Designing a minibinder for a protein of Diadromus pulchellus ascovirus 4a

How does one small protein satisfy a surface that is oily, positively charged and negatively charged within a short distance? The target is a protein encoded in the genome of Diadromus pulchellus ascovirus 4a (DpAV4), and the sequence used may be one domain of it. Its site has two parts. One is a strand, Asn158 to Ile161, flanked by Phe157 and Lys162, where oily side chains (Phe157, Val159, Ile161) sit close to lysines. The other is a helical face with Tyr117, Glu120, Glu121, Leu147, Cys150 and Ala151, with Glu21 and Arg153 nearby. A binder must pair with the strand, cover the oily patches and place each charge near its opposite.

The starting binder is an 85-residue minibinder. Its first strand runs along the target strand, with backbone hydrogen bonds from binder Ile2, Glu4 and Arg6 to target Lys162, Thr160 and Asn158. Its helices cover the rest. Each mutant below is built on the best design so far, called the parent. Structures and binding effects alike are computed estimates, not measurements, and only experiments could confirm them.

Target sequence: MLTISIDVGIKNYAVLLVENERPVLVVNLNMMPYSAPKLKTELDRIIGDKEVQTVIVERQMVQSHAIYRVASHTEMYFAMAHPSAEYIVCDPKLKDLKGVKGYAARKTKAIECAKKYLQEEGMLDILASIDAHKKKDDMCDAICQWLWFCANRVKKFNVTIK
Starting binder sequence: MILELRDPDRPDIVDITIRIVNNGDGTFTPIIEKVNPDAAESAEKVRQAMGGGNSRTMTLRRLRLFLQSQADDDTVERIIRRLLQ

Backbone model:
């Protein structure tokens, strides 16, 4: 039973696989030259025959037709290949309630947040995967997106201490 | 520590009761003890947030993340503060 968090891109398509609330794989895929068959092939390879429960992707605003196209193809892939999976499109602002200024500051914060979590949970293989790439922010964004989802699932309870 | 979880739309009904055990080694074990029969769907979502079972031993960081999925930030901080006393 997989939860999948995706940071959509073309040269840097980051995918996090989570099993039973534990990260088991993070990869950064180079989709260039891009085609929908290539996207399908790569996602089929990574997921295999595993059952997918939840997919989390960031909402893409139209600043680049190419990225928006890849995001749309991602949604169609899961609708066809994993129709029972819940597909969640998250608002970028919900990932950081403080409001992050500047692209470089967001990248640094995401890397720090993701690595701190992985270190404290003893996920050294996932850390090694991130550290093996020169461009670390895409995989860390996918991890932080999953952490946000964990903290902001559906409607919360009124909780009292007895 | 025992937590009572109520749907905001039904504040007079306890849907789920969770016990949090402080294991004394820096880990904590939340345990789903009681589920109102009418809250079975909500209980399944709580189990999923715990990794699929009725209990799971966690670090403090993982416990905070779990509690954040169930309660608002002020309530989470009150729970954590009391657990650490």

1. The first mutant is Leu3Arg/Asp15Arg. In the parent, binder Leu3, on the first strand, packs against target Val159 and Ile161, while binder Asp15, on the second strand, only grazes target Phe157. Does Leu3Arg/Asp15Arg confer improved recognition of the target? Prediction: No, recognition worsens, and by a large margin, so the parent is kept. The model no longer places the binder with confidence, so no new contacts can be read. A likely reason is that a charged arginine at position 3 suits the oily Val159 and Ile161 poorly, though the two mutations are not separated.

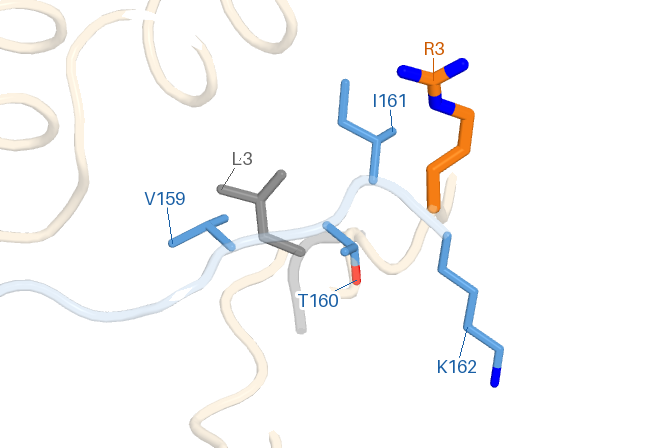
Close-up of Leu3Arg laid onto the earlier design's pose, with the old side chain in gray, the new one in orange and target residues Val159, Thr160, Ile161 and Lys162 in blue. In every panel, a dashed line is a polar contact in that particular model; some don't hold up in repeat predictions, and the text doesn't count them.

2. The next mutant is Ala49Glu/Arg82Leu. Binder Ala49, on the first helix, packs against target Arg153; binder Arg82, on the third helix, lies against target Ile161. Rank Ala49Glu/Arg82Leu against the parent: which binds the target more strongly? Prediction: Neither; they look about equivalent, and the parent stays. Glu49 finds no steady contact, even with Arg153 nearby, while Leu82 still covers Ile161 and binder Arg78 joins it there. Elsewhere, binder Arg56 loses its hydrogen bond to the backbone of target Asn20, and binder Gln68 loses its packing on Ala151. The contacts do not show why these losses cost so little.

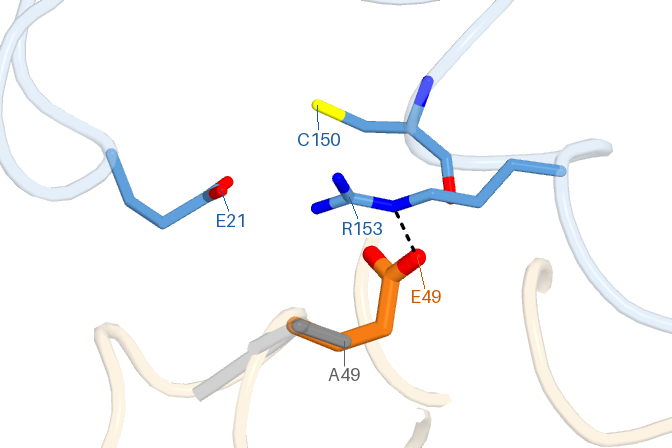
Close-up of Ala49Glu with target residues Glu21, Cys150 and Arg153.

3. Here a single mutation, Arg6His, falls at the end of the binder's first strand. Arg6 shares a backbone hydrogen bond with target Asn158 and makes another hydrogen bond to target Thr160. Is Arg6His deleterious to binding of the target? Prediction: No, it is roughly neutral, and the parent is unchanged. His6 keeps both hydrogen bonds and also packs on Asn158. The likely reason is that histidine, like arginine, is polar and can hydrogen-bond.

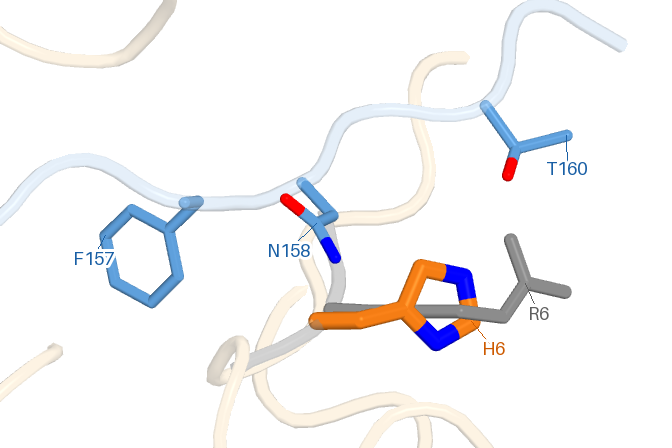
Close-up of Arg6His with target residues Phe157, Asn158 and Thr160.

4. Arg56Leu/Arg82Pro changes a loop and the third helix. Binder Arg56 reaches the backbone of target Asn20 with a side-chain hydrogen bond, and binder Arg82 packs on target Ile161. Does Arg56Leu/Arg82Pro sacrifice binding strength? Prediction: Yes, a great deal of strength is sacrificed, and the parent stays. No confident placement remains, so there are no new contacts to describe. Proline tends to disrupt helices, which may matter at position 82, but the loss of Arg56 could contribute just as well.

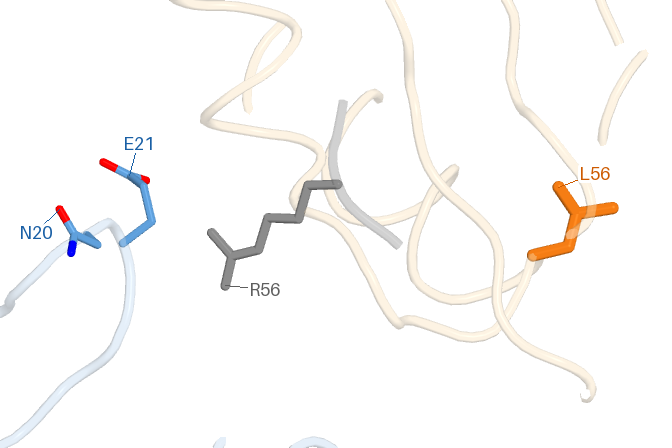
Close-up of Arg56Leu laid onto the earlier design's pose, with target residues Asn20 and Glu21.

5. Gln70Leu acts alone at the end of the binder's second helix. Gln70 shares a backbone hydrogen bond with target Phe157, but its side chain makes no listed contact. Does Gln70Leu confer improved recognition of the target? Prediction: Yes, recognition improves by a large margin, and this mutant becomes the parent. Leu70 keeps the backbone bond and now packs on Phe157 as well, although neighboring binder Ser69 gives up its contact with Arg153. The likely reason is that an oily leucine suits an aromatic ring better than a polar glutamine does.

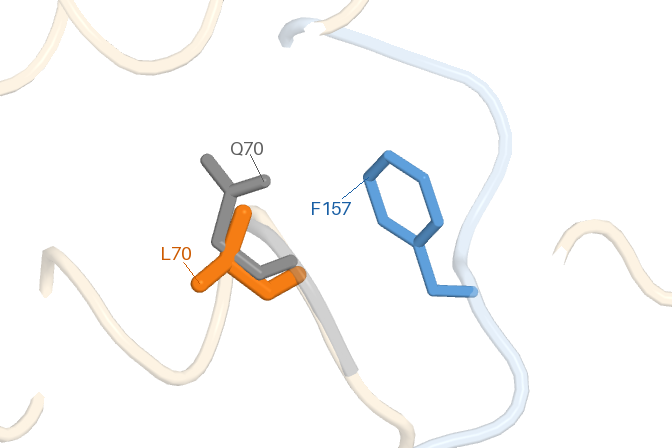
Close-up of Gln70Leu with target residue Phe157.

6. Leu3Val/Ser69Glu pairs a strand position with one on the second helix. Binder Leu3 packs on target Val159 and Ile161, and binder Ser69 on target Ala151. Rank Leu3Val/Ser69Glu against the parent: which binds the target more strongly? Prediction: The parent binds more strongly, and it is kept. Val3 holds both of its contacts. Glu69 gains a salt bridge with target Arg153, a backbone hydrogen bond to Lys156 and packing on Cys150, but it also sits near the like-charged Glu21. Meanwhile binder Ser42, Ala49 and Thr59 lose contacts with Phe157, Arg153 and Glu121. Repulsion from Glu21 may offset the salt bridge, though the share of each mutation is unknown.

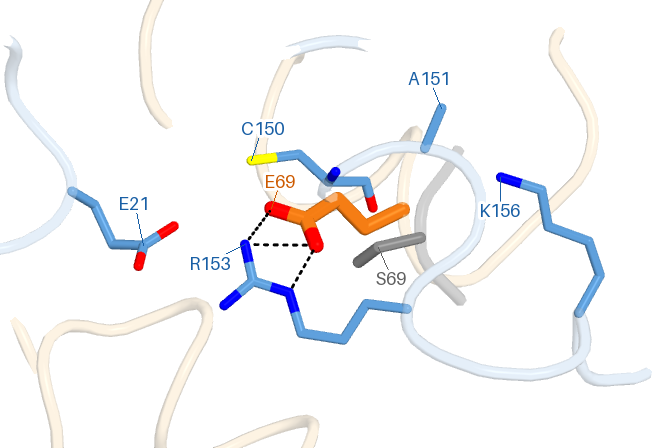
Close-up of Ser69Glu with target residues Glu21, Cys150, Ala151, Arg153 and Lys156.

7. Leu3Glu/Arg56Glu puts two negative charges into the binder. As before, Leu3 covers target Val159 and Ile161, and Arg56 hydrogen-bonds to the backbone of target Asn20. Is Leu3Glu/Arg56Glu deleterious to binding of the target? Prediction: Yes, strongly deleterious, and the parent remains. Confidence in the placement is lost, and readable contacts go with it. A charged glutamate is a poor match for the oily pair Val159 and Ile161, which may be part of the reason; the effect of Arg56Glu cannot be told apart.

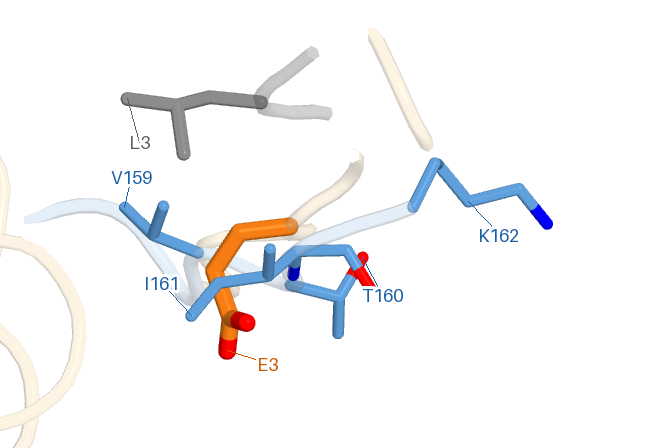
Close-up of Leu3Glu laid onto the earlier design's pose, with target residues Val159, Thr160, Ile161 and Lys162.

8. Asp7Tyr/Arg61Thr removes two charged side chains. Binder Asp7, in a loop, forms a salt bridge with target Lys155. Binder Arg61, on the second helix, packs on target Tyr117 and forms a salt bridge with Glu120, but it also lies near the like-charged Lys116. Does Asp7Tyr/Arg61Thr sacrifice binding strength? Prediction: No, strength improves by a large margin, and this mutant is the new parent. Tyr7 packs on target Phe157, while Thr61 stays on Tyr117 and hydrogen-bonds to Glu120. Binder Asp9 loses its salt bridge with Lys155, and Ser42 its packing on Phe157. Contact between two aromatic residues, Tyr7 and Phe157, may help, but the gain belongs to the pair.

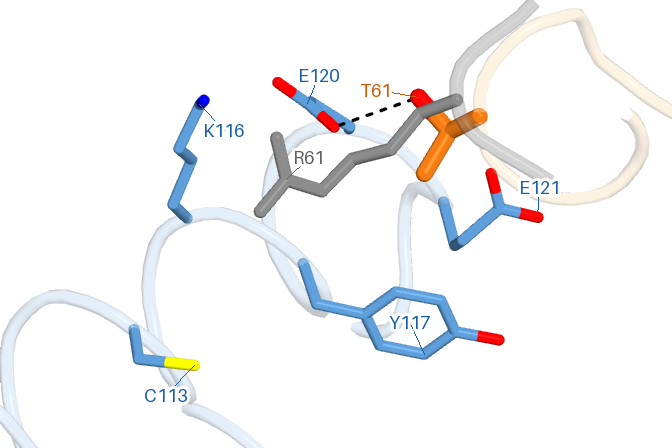
Close-up of Arg61Thr with target residues Cys113, Lys116, Tyr117, Glu120 and Glu121.

9. Arg6Ala/Arg62Gln removes two arginines. Binder Arg6 bonds through its backbone to target Asn158 and also hydrogen-bonds to Thr160. Binder Arg62, on the second helix, has a salt bridge with target Glu21 and both packs on and hydrogen-bonds to Tyr117. Does Arg6Ala/Arg62Gln confer improved recognition of the target? Prediction: No, recognition worsens greatly, so the parent stays. Ala6 keeps only the backbone bond. Gln62 turns to Glu121, packing and hydrogen-bonding there, and binder Glu4 gains a salt bridge with Lys162. Uncharged glutamine cannot form a salt bridge with Glu21, a plausible part of the cost, but the mutations are not separated.

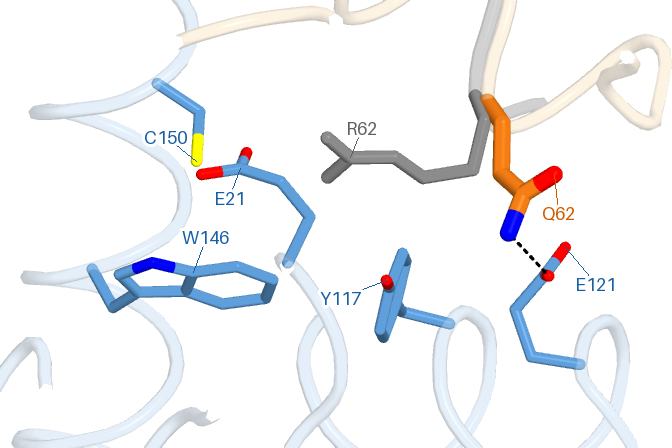
Close-up of Arg62Gln with target residues Glu21, Tyr117, Glu121, Trp146 and Cys150.

10. Ser42Ala is a small change on the binder's first helix, where Ser42 lightly brushes target Val154 and Phe157. Rank Ser42Ala against the parent: which binds the target more strongly? Prediction: Neither; they look about equivalent, and the parent is retained. Ala42 touches the same two residues just as lightly. The likely reason is that the side chains are similar in size and neither has much contact to lose.

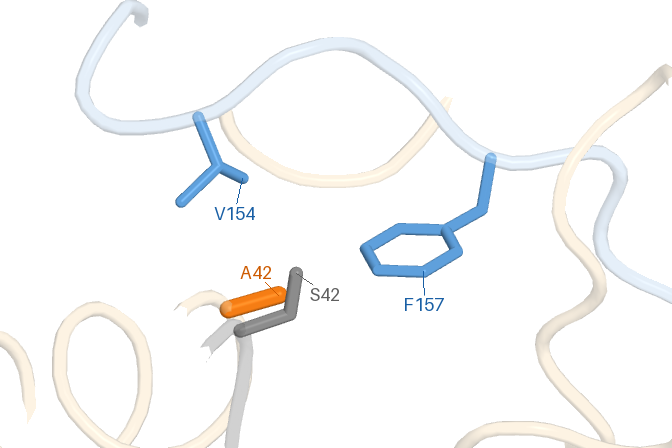
Close-up of Ser42Ala with target residues Val154 and Phe157.

11. Ala49Met returns to the first helix, where binder Ala49 packs on target Arg153. Is Ala49Met deleterious to binding of the target? Prediction: Yes, deleterious, though not among the largest losses, and the parent stays. Met49 still packs on Arg153, but binder Arg62 loses both its hydrogen bond to target Tyr117 and its packing there. The longer methionine may crowd this area.

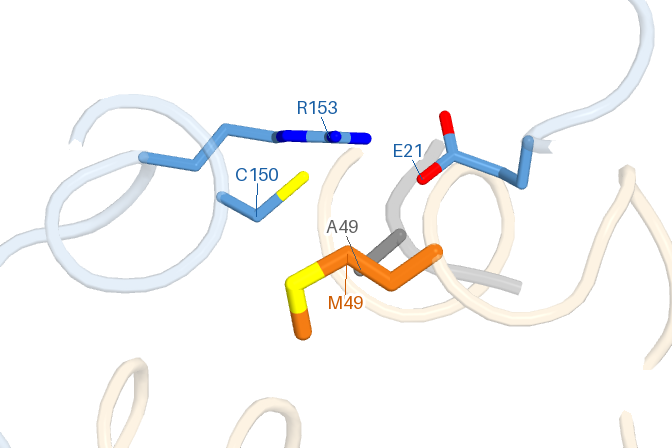
Close-up of Ala49Met with target residues Glu21, Cys150 and Arg153.

12. Leu5Phe places an aromatic ring in the binder's first strand, where Leu5 packs on target Phe157 and Val159. Does Leu5Phe sacrifice binding strength? Prediction: No, strength is essentially preserved, and the parent is unchanged. Phe5 covers the same two residues, while binder Ala71 loses its contact with Val159. Both side chains are oily, which probably explains the tie.

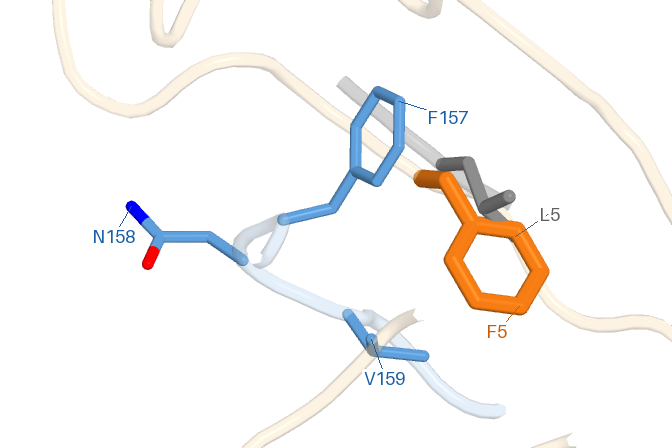
Close-up of Leu5Phe with target residues Phe157, Asn158 and Val159.

13. Glu4Ser/Leu65Tyr touches both halves of the site. Binder Glu4 shares a backbone hydrogen bond with target Thr160 and packs on Lys162. Binder Leu65, on the second helix, lightly touches target Leu147, Cys150 and Ala151. Does Glu4Ser/Leu65Tyr confer improved recognition of the target? Prediction: No, recognition worsens by a large margin, and the parent is kept. Ser4 retains only the backbone bond, and Tyr65 packs on Tyr117 and Leu147. Binder Gln48 gains a backbone hydrogen bond to Arg153. Serine lacks the negative charge that suits Lys162, a possible reason, but Leu65Tyr may matter as much.

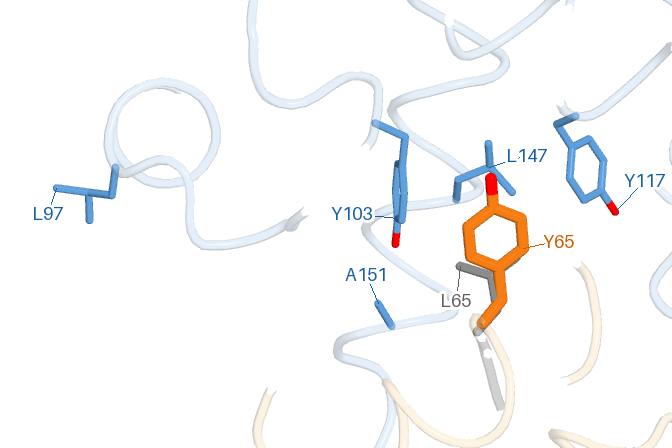
Close-up of Leu65Tyr with target residues Leu97, Tyr103, Tyr117, Leu147 and Ala151.

14. Ile16Thr lies on the binder's second strand, where Ile16 packs on target Phe157. Rank Ile16Thr against the parent: which binds the target more strongly? Prediction: The parent binds more strongly, and it stays. Thr16 makes no steady contact with the target. Binder Gln48 gains a backbone hydrogen bond to Arg153, but Arg62 loses its hydrogen bond to Tyr117. Threonine is smaller and more polar than isoleucine, so it probably covers Phe157 less well.

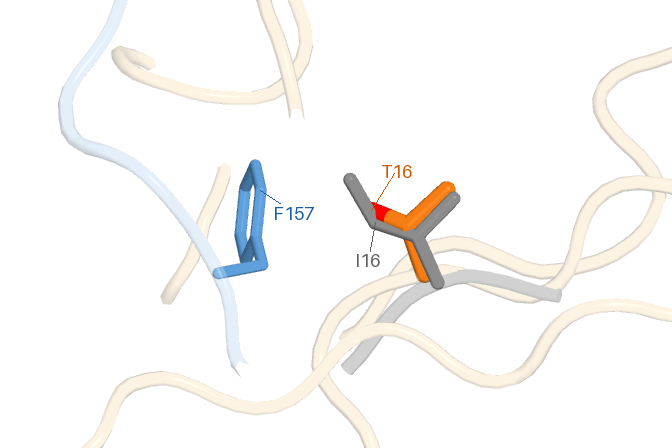
Close-up of Ile16Thr with target residue Phe157.

15. Asp12Gly/Ser69Ala combines a loop position with one on the second helix. Binder Asp12 has no steady contact with the target; binder Ser69 packs on target Ala151. Is Asp12Gly/Ser69Ala deleterious to binding of the target? Prediction: No; it is advantageous, and this mutant becomes the parent. Gly12 still makes no steady contact, and Ala69 packs on Ala151 just as Ser69 did. The contacts therefore do not explain the gain, nor show which mutation brings it.

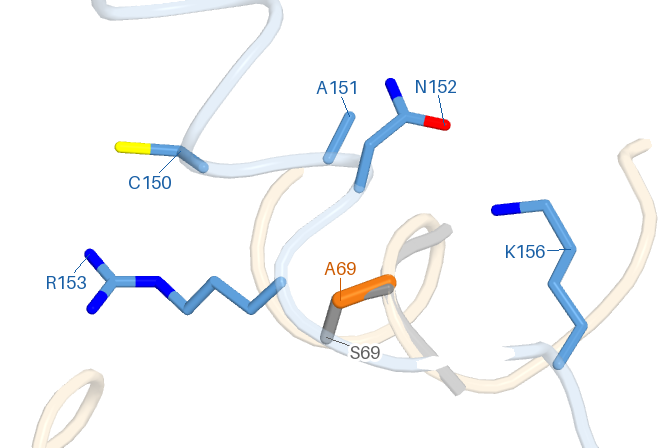
Close-up of Ser69Ala with target residues Cys150, Ala151, Asn152, Arg153 and Lys156.

16. Val46Ile/Ala69Ser enlarges one side chain on the first helix and restores serine on the second. Binder Val46 has no steady contact, and binder Ala69 packs on target Ala151. Does Val46Ile/Ala69Ser sacrifice binding strength? Prediction: No, strength is about preserved, and the parent remains. Ile46 just grazes target Phe157. Ser69 still packs on Ala151 and adds a backbone hydrogen bond with it. Binder Leu65 gains packing on Tyr117, while Pro8 and Thr61 lose packing on Asn158 and Glu120. These small gains and losses may cancel.

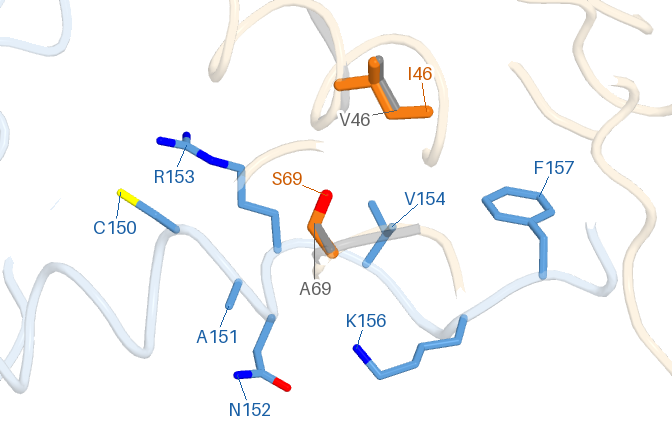
Close-up of Ala69Ser and Val46Ile with target residues Cys150, Ala151, Asn152, Arg153, Val154, Lys156 and Phe157.

The best design overall is the parent left standing, which carries Asp7Tyr, Asp12Gly, Arg61Thr, Ser69Ala and Gln70Leu. It is predicted to bind far better than the starting design.

Final binder sequence: MILELRYPDRPGIVDITIRIVNNGDGTFTPIIEKVNPDAAESAEKVRQAMGGGNSRTMTLTRLRLFLQALADDDTVERIIRRLLQ

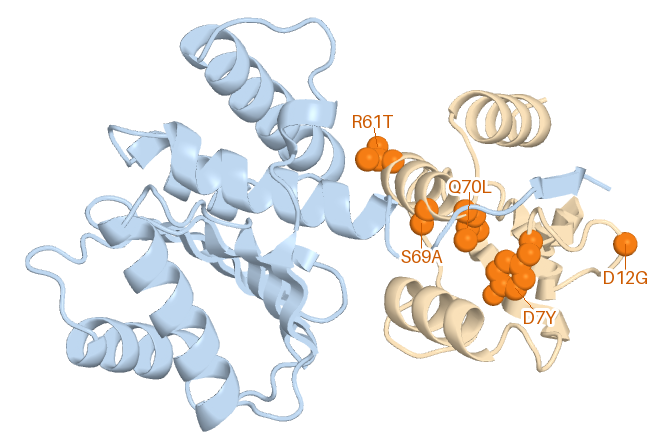
The whole final complex, with the target in pale blue, the binder in pale orange and the side chains that differ from the start as orange spheres.

What does this target want from a binder? Along its strand, the predictions favor oily side chains at binder positions 3 and 5, over target Phe157, Val159 and Ile161. Leucine and phenylalanine look equivalent at 5. At 3, both mutants with a charged residue lose their confident placement, though each carries a second mutation.

Around Phe157, the clearest lesson is leucine at 70, a large predicted gain from one mutation. Isoleucine at 16 is favored over threonine, also on its own. Tyrosine at 7 belongs to a strongly improved pair, so its share is uncertain.

Polar and charged positions need matching partners. Position 6 accepts arginine or histidine, both able to hydrogen-bond to Thr160. Arginine at 62 pairs with Glu21, arginine at 56 reaches Asn20, and glutamate at 4 sits by Lys162. Replacing any of these coincides with a large predicted loss, but always alongside another mutation. Threonine at 61 keeps contact with Tyr117 and Glu120 without a positive charge near Lys116.

Where the helices lie close to the target, small residues are the safer choice. Alanine at 49 is favored over methionine, while glutamate there looks neutral in a pair. Alanine and serine both serve at 69, and glutamate there appears only in a weaker pair. At 82, leucine is tolerated in a pair, whereas proline appears only in a mutant that loses its placement.

In short, the predictions favor covering the oily strand, keeping charges beside their opposites and avoiding bulk where the helices sit close.